An acidic residue, a glutamate held in a loop, stands out in a site made largely of phenylalanine, leucine and proline. The site belongs to a MerR family transcriptional regulator from Actinomycetes, and the binder facing it is an 85-residue helical miniprotein.

Target sequence: MSLSSVTFPGAGSFPFGPDEALFPISAVTELTGIAAHTLRGYERAGLLRPARTDGGMRLYSSNDLAVVRRAAALSGEGVNLAGIRRILALEAEVAALQGQIDALRLKLSGH

Starting binder sequence: MLTREELIKKVKKMIKFIDKYEEFFDKNFKKKAKILKKLLKEPASSKEIRIVLKVVKELLKDKLKSFKKSKFDKEEAKEMKELIE

Predicted structure:
């Protein structure tokens, strides 16, 4: 299951970049079903740091949508906001370490 | 509500406006418009196209607020307002 199959149509990849800030809050609520007040709560808790336009409007990326969806799923499992923040941070750290391992393995295989 | 084809037509009209007045939109704004234009490729659903329309509307509304003070003349601002509606 990919972000493109849930968020946008396509061949299973992001159109330009998963960190490209594109979606105002109203689009995020429609795409995710998550209420705007909950999204603002996620931001206050440090789960999200959406970009801002010159006019101050929040813009969310595809990666931000993934964080929102993951946070909502954990909330549905009964995890409180502090727990969600810690789990998301650990998941990001694991992903980064996995990427480092993959890169090192490529170097070793290509020597 | 608007049909899929009416939605696509409206989004394309807005993107055409952005292209026509290219010098008033910065590179970051034009990059977003280009992404949204590509997202209109089939087989986009009506829901997805409605999201694209909402995104483009919000971006133009935001830009209109920032541009009205200094850069668009009255006729250009009127044209943009009509597109957003």
């Amino acid at each position: 299951m990919s972000l493109s199959s849930v968020t946008f149509p396509g061949a299973g990849s992001f159109p330009f970049g998963p960190d490209e800030a594109l979606f105002p809050i109203s689009a995020v609520t429609e795409l995710t079903g998550i209420a705007a007040h909950t999204l603002r709560g996620y931001e206050r808790a440090g789960l999200l740091r959406p970009a801002r336009t010159d006019g101050g409007m929040r813009l969310y990326s595809s990666n931000d949508l993934a964080v929102v969806r993951r946070a909502a799923a954990l909330s549905g499992e009964g995890v409180n906001l502090a727990g969600i923040r810690r789990i998301l941070a650990l998941e990001a750290e694991v992903a980064a370490l996995q990427g480092q391992i993959d890169a090192l393995r490529l170097k070793l295989s290509g020597h | 509500m608007l049909t899929r084809e009416e939605l696509i037509k409206k989004v394309k009209k807005m993107i055409k406006f952005i292209d026509k007045y290219e010098e008033f939109f910065d590179k970051n704004f034009k990059k977003k418009a280009k992404i949204l234009k590509k997202l209109l490729k089939e087989p986009a659903s009506s829901k997805e196209i409605r999201i694209v329309l909402k995104v483009v509307k919000e971006l133009l509304k935001d830009k209109l607020k920032s541009f009205k003070k200094s850069k668009f003349d009255k006729e250009e601002a009127k044209e943009m307002k009509e597109l957003i509606e």

The glutamate is target Glu20. In the starting model, binder Lys31 and Lys32 on helix 2 both pair with it. Ile35, Leu36 and Leu39 continue along that helix over target Phe8, Pro15, Phe16 and Leu22, while helix 3 covers Ser26, Ala27, Glu30 and Leu31 and reaches Met57 and Leu59. Nothing here is measured in a laboratory: the structures are models, and each effect is called from a structure prediction model's own scoring of the interface.

### Mutant 1: K32W and E58L

Binder Lys32, on helix 2, forms a salt bridge with target Glu20, hydrogen-bonds to the backbone of Ala21 and lies against Leu22 and Leu59. Glu58, on helix 3, rests on target Pro24 and Met57. With both mutations, predicted affinity falls sharply, and the starting design remains the running best. The binder is no longer placed with confidence, so no new contacts can be read. One likely factor is that tryptophan has no positive charge to offer Glu20, though E58L may share the blame.

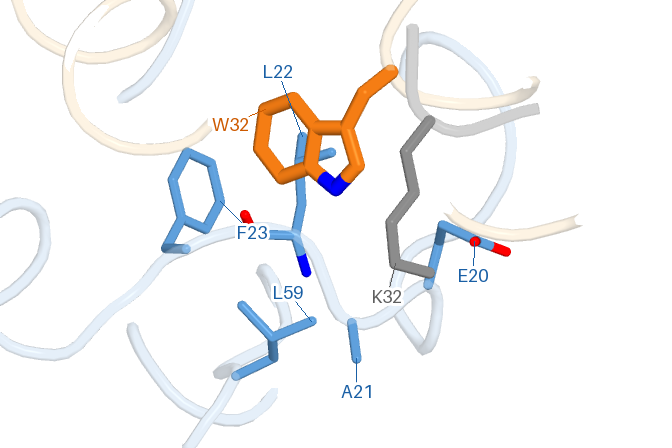
K32W, with the old side chain in gray, the new one in orange and target residues Glu20, Ala21, Leu22, Phe23 and Leu59 in blue. Each close-up shows one of several predicted models, with close polar atoms joined by dashes; a bond that most other predictions lack is treated as absent in the text.

### Mutant 2: I35Y and K54F

Ile35 sits on helix 2 of the binder, against target Phe16 and Glu20. Lys54, on helix 3, packs against Ser26 and Ala27 and pairs with Glu30. Predicted affinity drops steeply for this mutant, which is set aside. The model gives no trustworthy placement to explain the loss. Tyrosine is larger and more polar than isoleucine and may not suit position 35, but the two mutations cannot be separated.

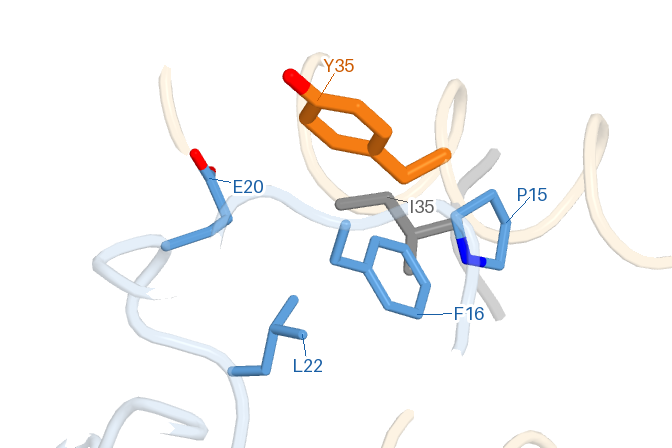
I35Y beside target residues Pro15, Phe16, Glu20 and Leu22.

### Mutant 3: R50V and L59A

Both positions are on helix 3. Binder Arg50 makes only marginal contact with target Glu30, whereas binder Leu59 packs against the target's own Leu59. The double mutant suffers a large fall in predicted affinity, and the starting design is kept. Again the predicted placement is too uncertain to read. Alanine offers far less hydrophobic surface than leucine, which may matter at position 59; the loss of positive charge at position 50 could also contribute.

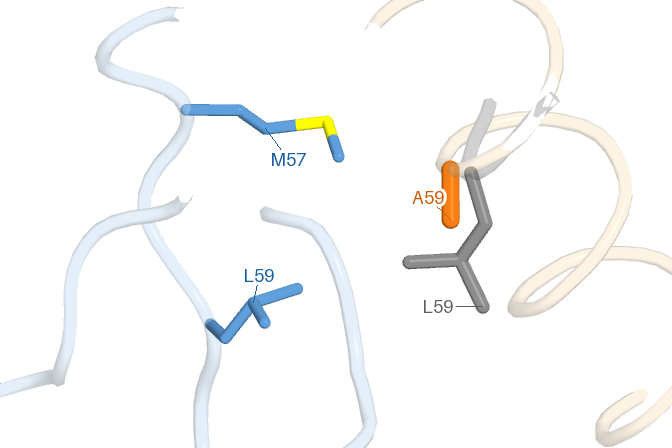
L59A, with target residues Met57 and Leu59.

### Mutant 4: K38E and V55I

Binder Lys38, on helix 2, has no lasting contact with the target. Val55, on helix 3, packs on target Pro24. Predicted affinity rises, and this mutant becomes the running best. Ile55 now reaches Phe23 and Ala27 as well as Pro24, Glu38 rests on Pro15, and the unchanged Glu58 gains a hydrogen bond to Ser26. The slightly larger isoleucine probably buries more hydrophobic surface, although the share owed to K38E is unknown.

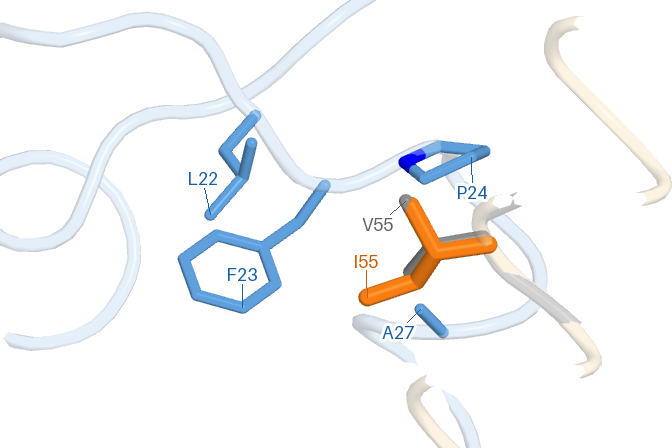
V55I, shown with target residues Leu22, Phe23, Pro24 and Ala27.

### Mutant 5: K32R and K54I

In the running best, binder Lys32 still pairs with target Glu20, hydrogen-bonds to the backbone of Ala21 and packs on Leu22 and Leu59. Lys54 lies on Ser26 and pairs with Glu30. Replacing both brings another rise in predicted affinity, and the pair is carried forward. Arg32 keeps the backbone hydrogen bond and the two leucine contacts, but its salt bridge with Glu20 is no longer seen. Ile54 packs on Ser26, Ala27 and Glu30, while Glu58 loses its hydrogen bond to Ser26. Hydrophobic contact with Ala27 may help repay the lost charge pairing at position 54.

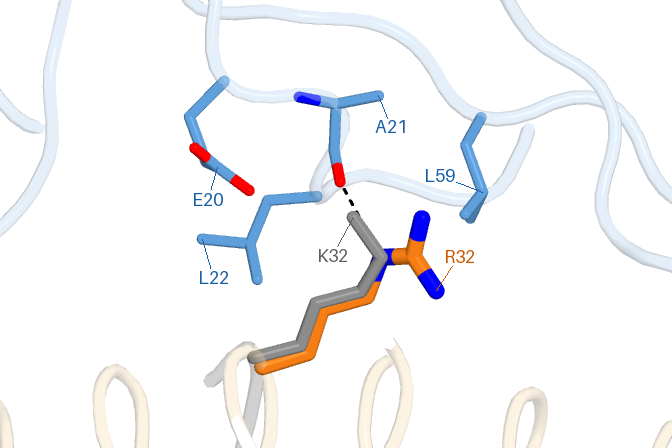
K32R near target residues Glu20, Ala21, Leu22 and Leu59.

### Mutant 6: R50K and I51R

Binder Arg50 now forms a salt bridge with target Glu30. Its helix 3 neighbor Ile51 packs on Phe8, Glu30 and Leu31. Mutating the two together sends predicted affinity far down, so the running best is unchanged. No dependable set of contacts emerges from the model. The likelier culprit is I51R, which puts a charged side chain where a hydrophobic one met Phe8 and Leu31; R50K at least preserves the charge.

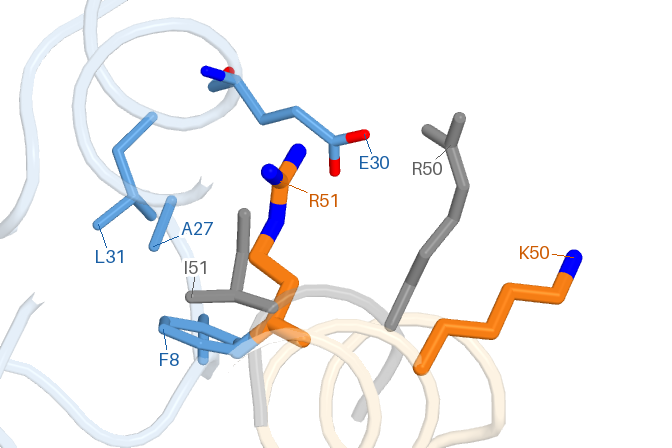
I51R and R50K, with target residues Phe8, Ala27, Glu30 and Leu31.

### Mutant 7: R32Y and E48D

Arg32 of the binder hydrogen-bonds to the backbone of target Ala21 and packs on Leu22 and Leu59. Glu48, on helix 3, touches target Val6. Here predicted affinity falls by a large margin, and the mutant is discarded. The binder shifts on the target. Tyr32 packs on Phe16 and Leu22 and hydrogen-bonds to the backbone of Leu22, while Asp48 stays on Val6. Glu58 regains its hydrogen bond to Ser26, but Ile35 loses Glu20, Leu36 loses Leu22, and binder Leu59 loses target Leu59. Tyrosine keeps a hydrogen bond but not arginine's positive charge, a plausible cost so near Glu20.

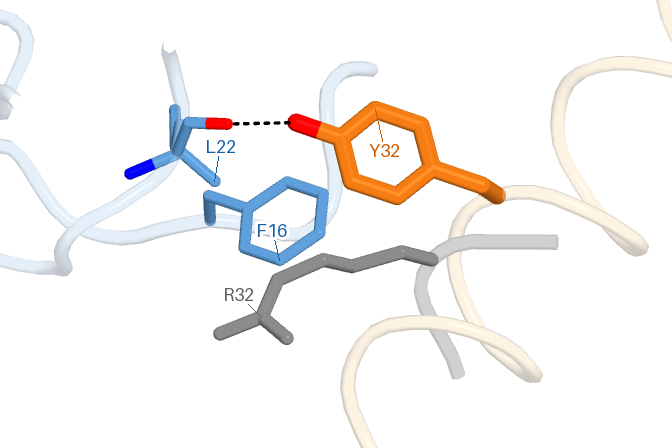
R32Y, with the old binder laid onto the new pose, beside target residues Phe16 and Leu22.

### Mutant 8: E42W and L59W

Glu42, in the loop between binder helices 2 and 3, has no stable partner on the target. Binder Leu59 packs on target Leu59. Predicted affinity falls, though less severely than for R32Y and E48D, and the running best stands. Trp42 only grazes Ser13 and Phe14. Trp59 packs on Leu22 and Pro24 and hydrogen-bonds to the backbone of Leu22, but gives up target Leu59. Nearby, Ile35 gains Phe14 and Leu22 and Val52 gains Phe8, while Arg32 loses its hydrogen bond to Ala21 and Leu36 loses Leu22. The bulk of tryptophan at position 59 may force this exchange of contacts.

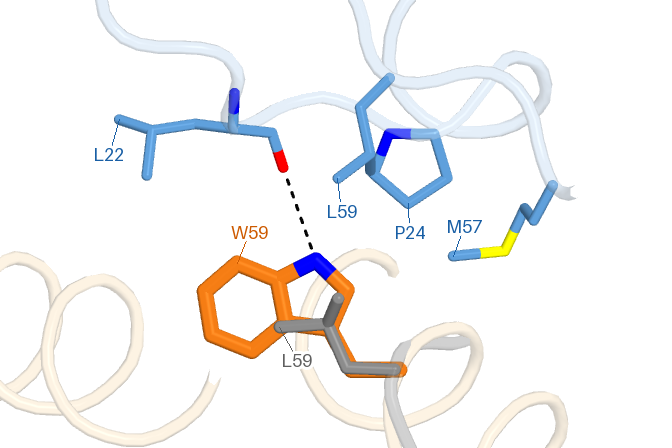
L59W among target residues Leu22, Pro24, Met57 and Leu59.

### Mutant 9: I54L and D62Y

On helix 3, binder Ile54 packs on target Ser26, Ala27 and Glu30. Asp62, further along, hydrogen-bonds to Thr53 and touches Met57. This mutant shows a severe fall in predicted affinity and is not kept. Its placement is too doubtful to supply contacts. Tyrosine is much larger than aspartate and carries no charge, so D62Y may disturb the meeting with Thr53, but a part for I54L cannot be excluded.

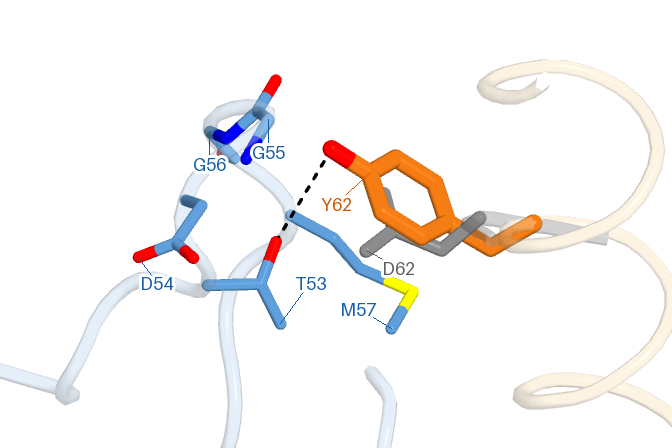
D62Y, with target residues Thr53, Asp54, Gly55, Gly56 and Met57.

### Mutant 10: L36V and L39I

Two helix 2 leucines change here. Binder Leu36 packs on target Leu22, and Leu39 packs on Phe8, Phe14 and Phe16. Predicted affinity is essentially unchanged, and the running best is retained. Val36 has no lasting contact, and Ile39 keeps only Phe14, while Ile35 picks up Leu22. Since every side chain involved remains hydrophobic, that gain may offset some of the loss.

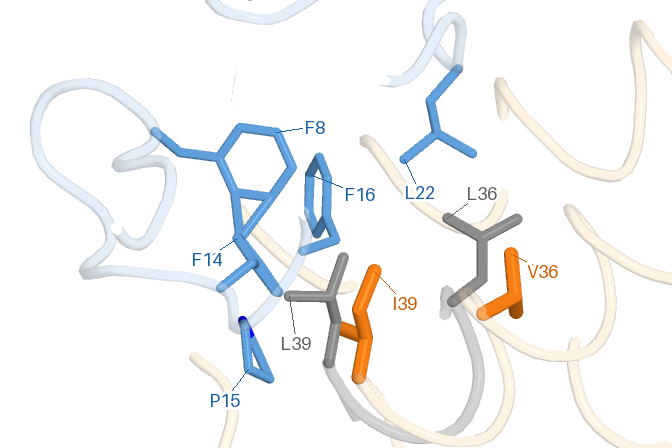
L39I and L36V near target residues Phe8, Phe14, Pro15, Phe16 and Leu22.

### Mutant 11: I35A and E58K

Binder Ile35 packs on target Phe16 and Glu20, and Glu58 on Pro24. The paired mutations bring a large fall in predicted affinity, leaving the running best in place. Ala35 still touches Phe16 but not Glu20, Lys58 stays on Pro24, and Lys31 no longer packs on Glu20. Alanine is probably too small to fill the space isoleucine occupies, although the reversed charge at position 58 may add to the damage.

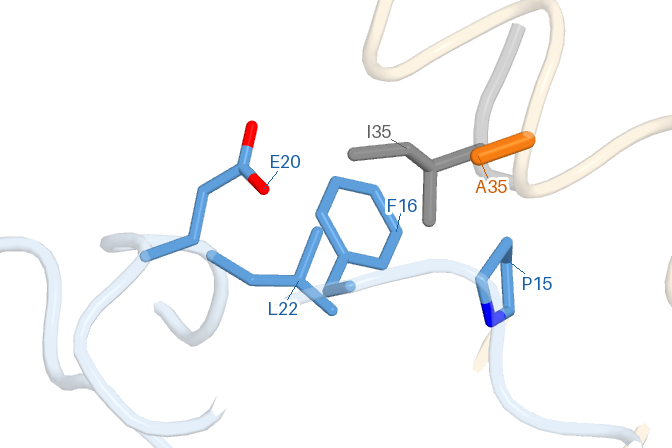
I35A, with target residues Pro15, Phe16, Glu20 and Leu22.

### Mutant 12: I35L and E38Q

Ile35 again starts against target Phe16 and Glu20; Glu38, one helical turn further along binder helix 2, rests on Pro15. Predicted affinity falls, and neither mutation is adopted. Leu35 retains Phe16 but loses Glu20, and Gln38 has only a faint contact with Pro15. Leucine matches isoleucine in size but branches differently, which may explain the lost contact; how much E38Q adds is unclear.

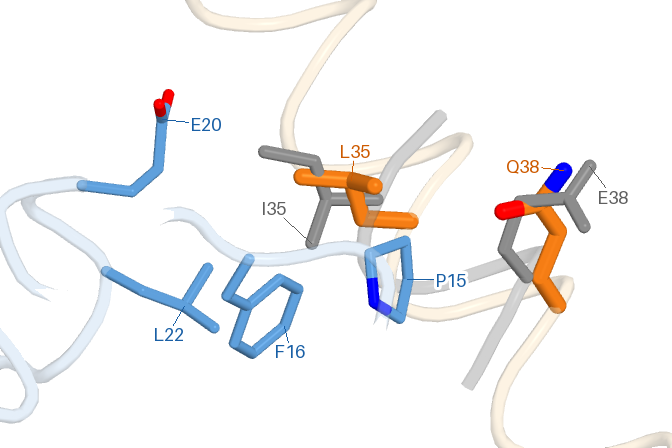
I35L and E38Q beside target residues Pro15, Phe16, Glu20 and Leu22.

### Mutant 13: L36I and E48N

Binder Leu36 packs on target Leu22, and Glu48 on Val6. With both replaced, predicted affinity barely moves, and the running best is kept. Ile36 has no steady contact. Asn48 packs on Pro9 and hydrogen-bonds to its backbone, while Arg50 loses its salt bridge with Glu30. The new polar contact may roughly balance what is lost.

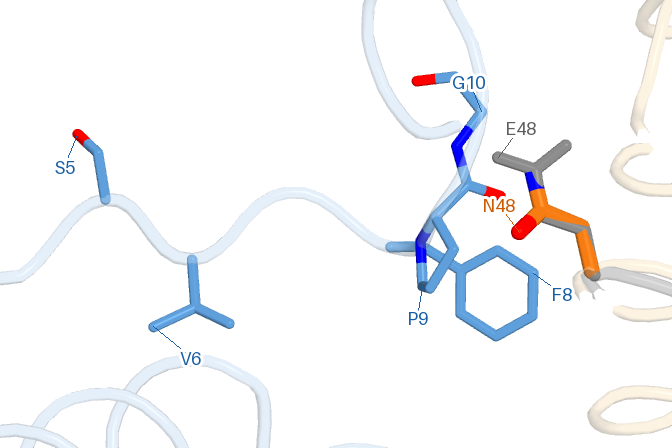
E48N, with target residues Ser5, Val6, Phe8, Pro9 and Gly10.

### Mutant 14: I55L and E58S

Binder Ile55 packs on target Phe23 and Pro24, and Glu58, one turn later on helix 3, shares Pro24. Predicted affinity falls heavily, and the mutant is dropped. Without a confident placement, the contacts do not explain why. Leucine's different branching at position 55 and serine's shorter, uncharged side chain at position 58 are both possible causes.

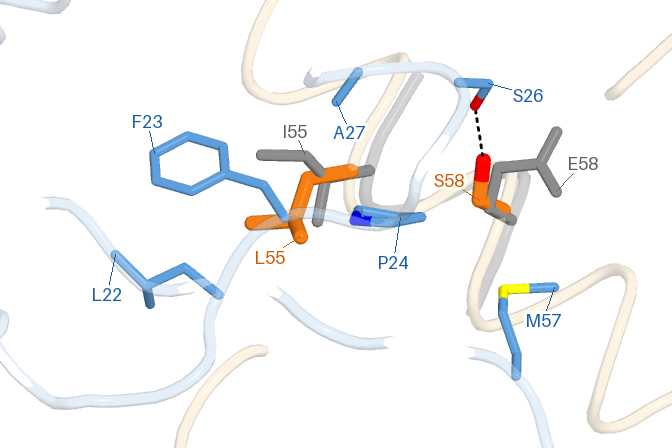
I55L and E58S around target residues Leu22, Phe23, Pro24, Ser26, Ala27 and Met57.

### Mutant 15: K31R and A44L

Lys31, on binder helix 2, packs on target Glu20 and forms a salt bridge with it. Ala44, in the loop before helix 3, has no steady contact. Predicted affinity rises, and both mutations enter the running best. Arg31 maintains the salt bridge, Leu44 packs on Phe14, and Ile51 gains Phe23. The added hydrophobic surface at position 44 probably helps, but K31R is not tested apart from it.

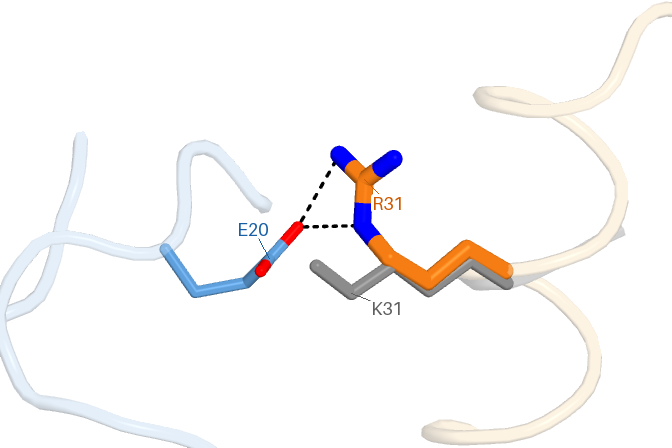
K31R facing target residue Glu20.

### Mutant 16: P43N and R50K

Binder Pro43, in the same loop, makes no steady contact, and Arg50 only brushes target Glu30. Predicted affinity holds about level, so the running best is not replaced. Asn43 also finds no partner. Lys50 forms a salt bridge with Glu30, but Ile51 loses Phe23. Lysine and arginine carry the same charge, which fits the small effect.

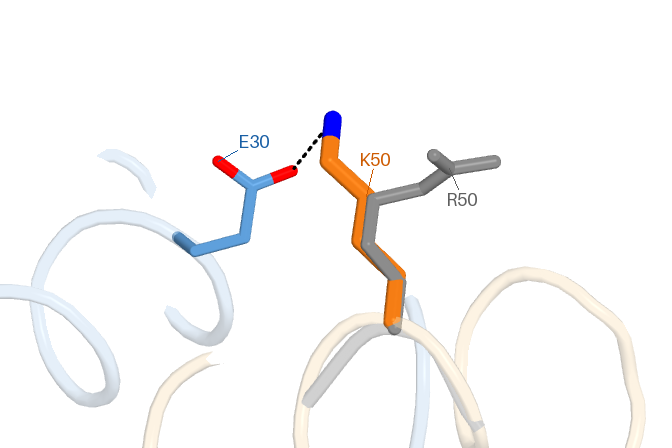
R50K, with target residue Glu30.

### The final design

The best design overall is the mutant that brought in K31R and A44L. It also carries K38E, V55I, K32R and K54I, and its predicted affinity is far above that of the start.

Final binder sequence: MLTREELIKKVKKMIKFIDKYEEFFDKNFKRRAKILKELLKEPLSSKEIRIVLIIVKELLKDKLKSFKKSKFDKEEAKEMKELIE

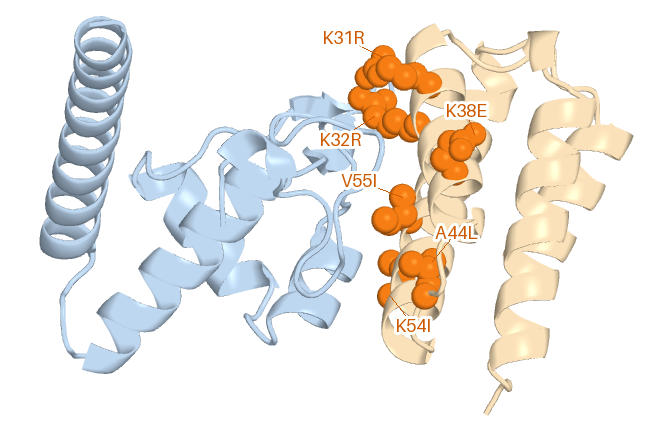
The whole final complex, with the target in pale blue, the binder in pale orange and the side chains that differ from the start as orange spheres.

### What this target wants from a binder

The predictions favor positive charge at binder positions 31 and 32, close to target Glu20. Arginine is in the final design at both, while tryptophan and tyrosine at position 32 each appear in mutants that fall sharply. Isoleucine is the favored residue at position 35, against Phe16 and Glu20: tyrosine, alanine and leucine all accompany losses, though always with a second mutation. Positions 36 and 39 need to be hydrophobic but seem tolerant of the exact shape.

On helix 3, isoleucine is favored at positions 51, 54 and 55, over Phe23, Pro24, Ala27 and Leu31, and arginine at 51 looks especially risky. Leucine at position 59 suits target Leu59 better than alanine or tryptophan appears to. Position 50 accepts either arginine or lysine near Glu30, and leucine at 44 offers useful contact with Phe14. Aspartate at 62 and glutamate at 58 are best left alone, since every mutant that alters them loses predicted affinity, even if the partner mutations keep the cause uncertain. Binder Asp26 still sits near target Asp54, a like-charge pairing that no mutant tests.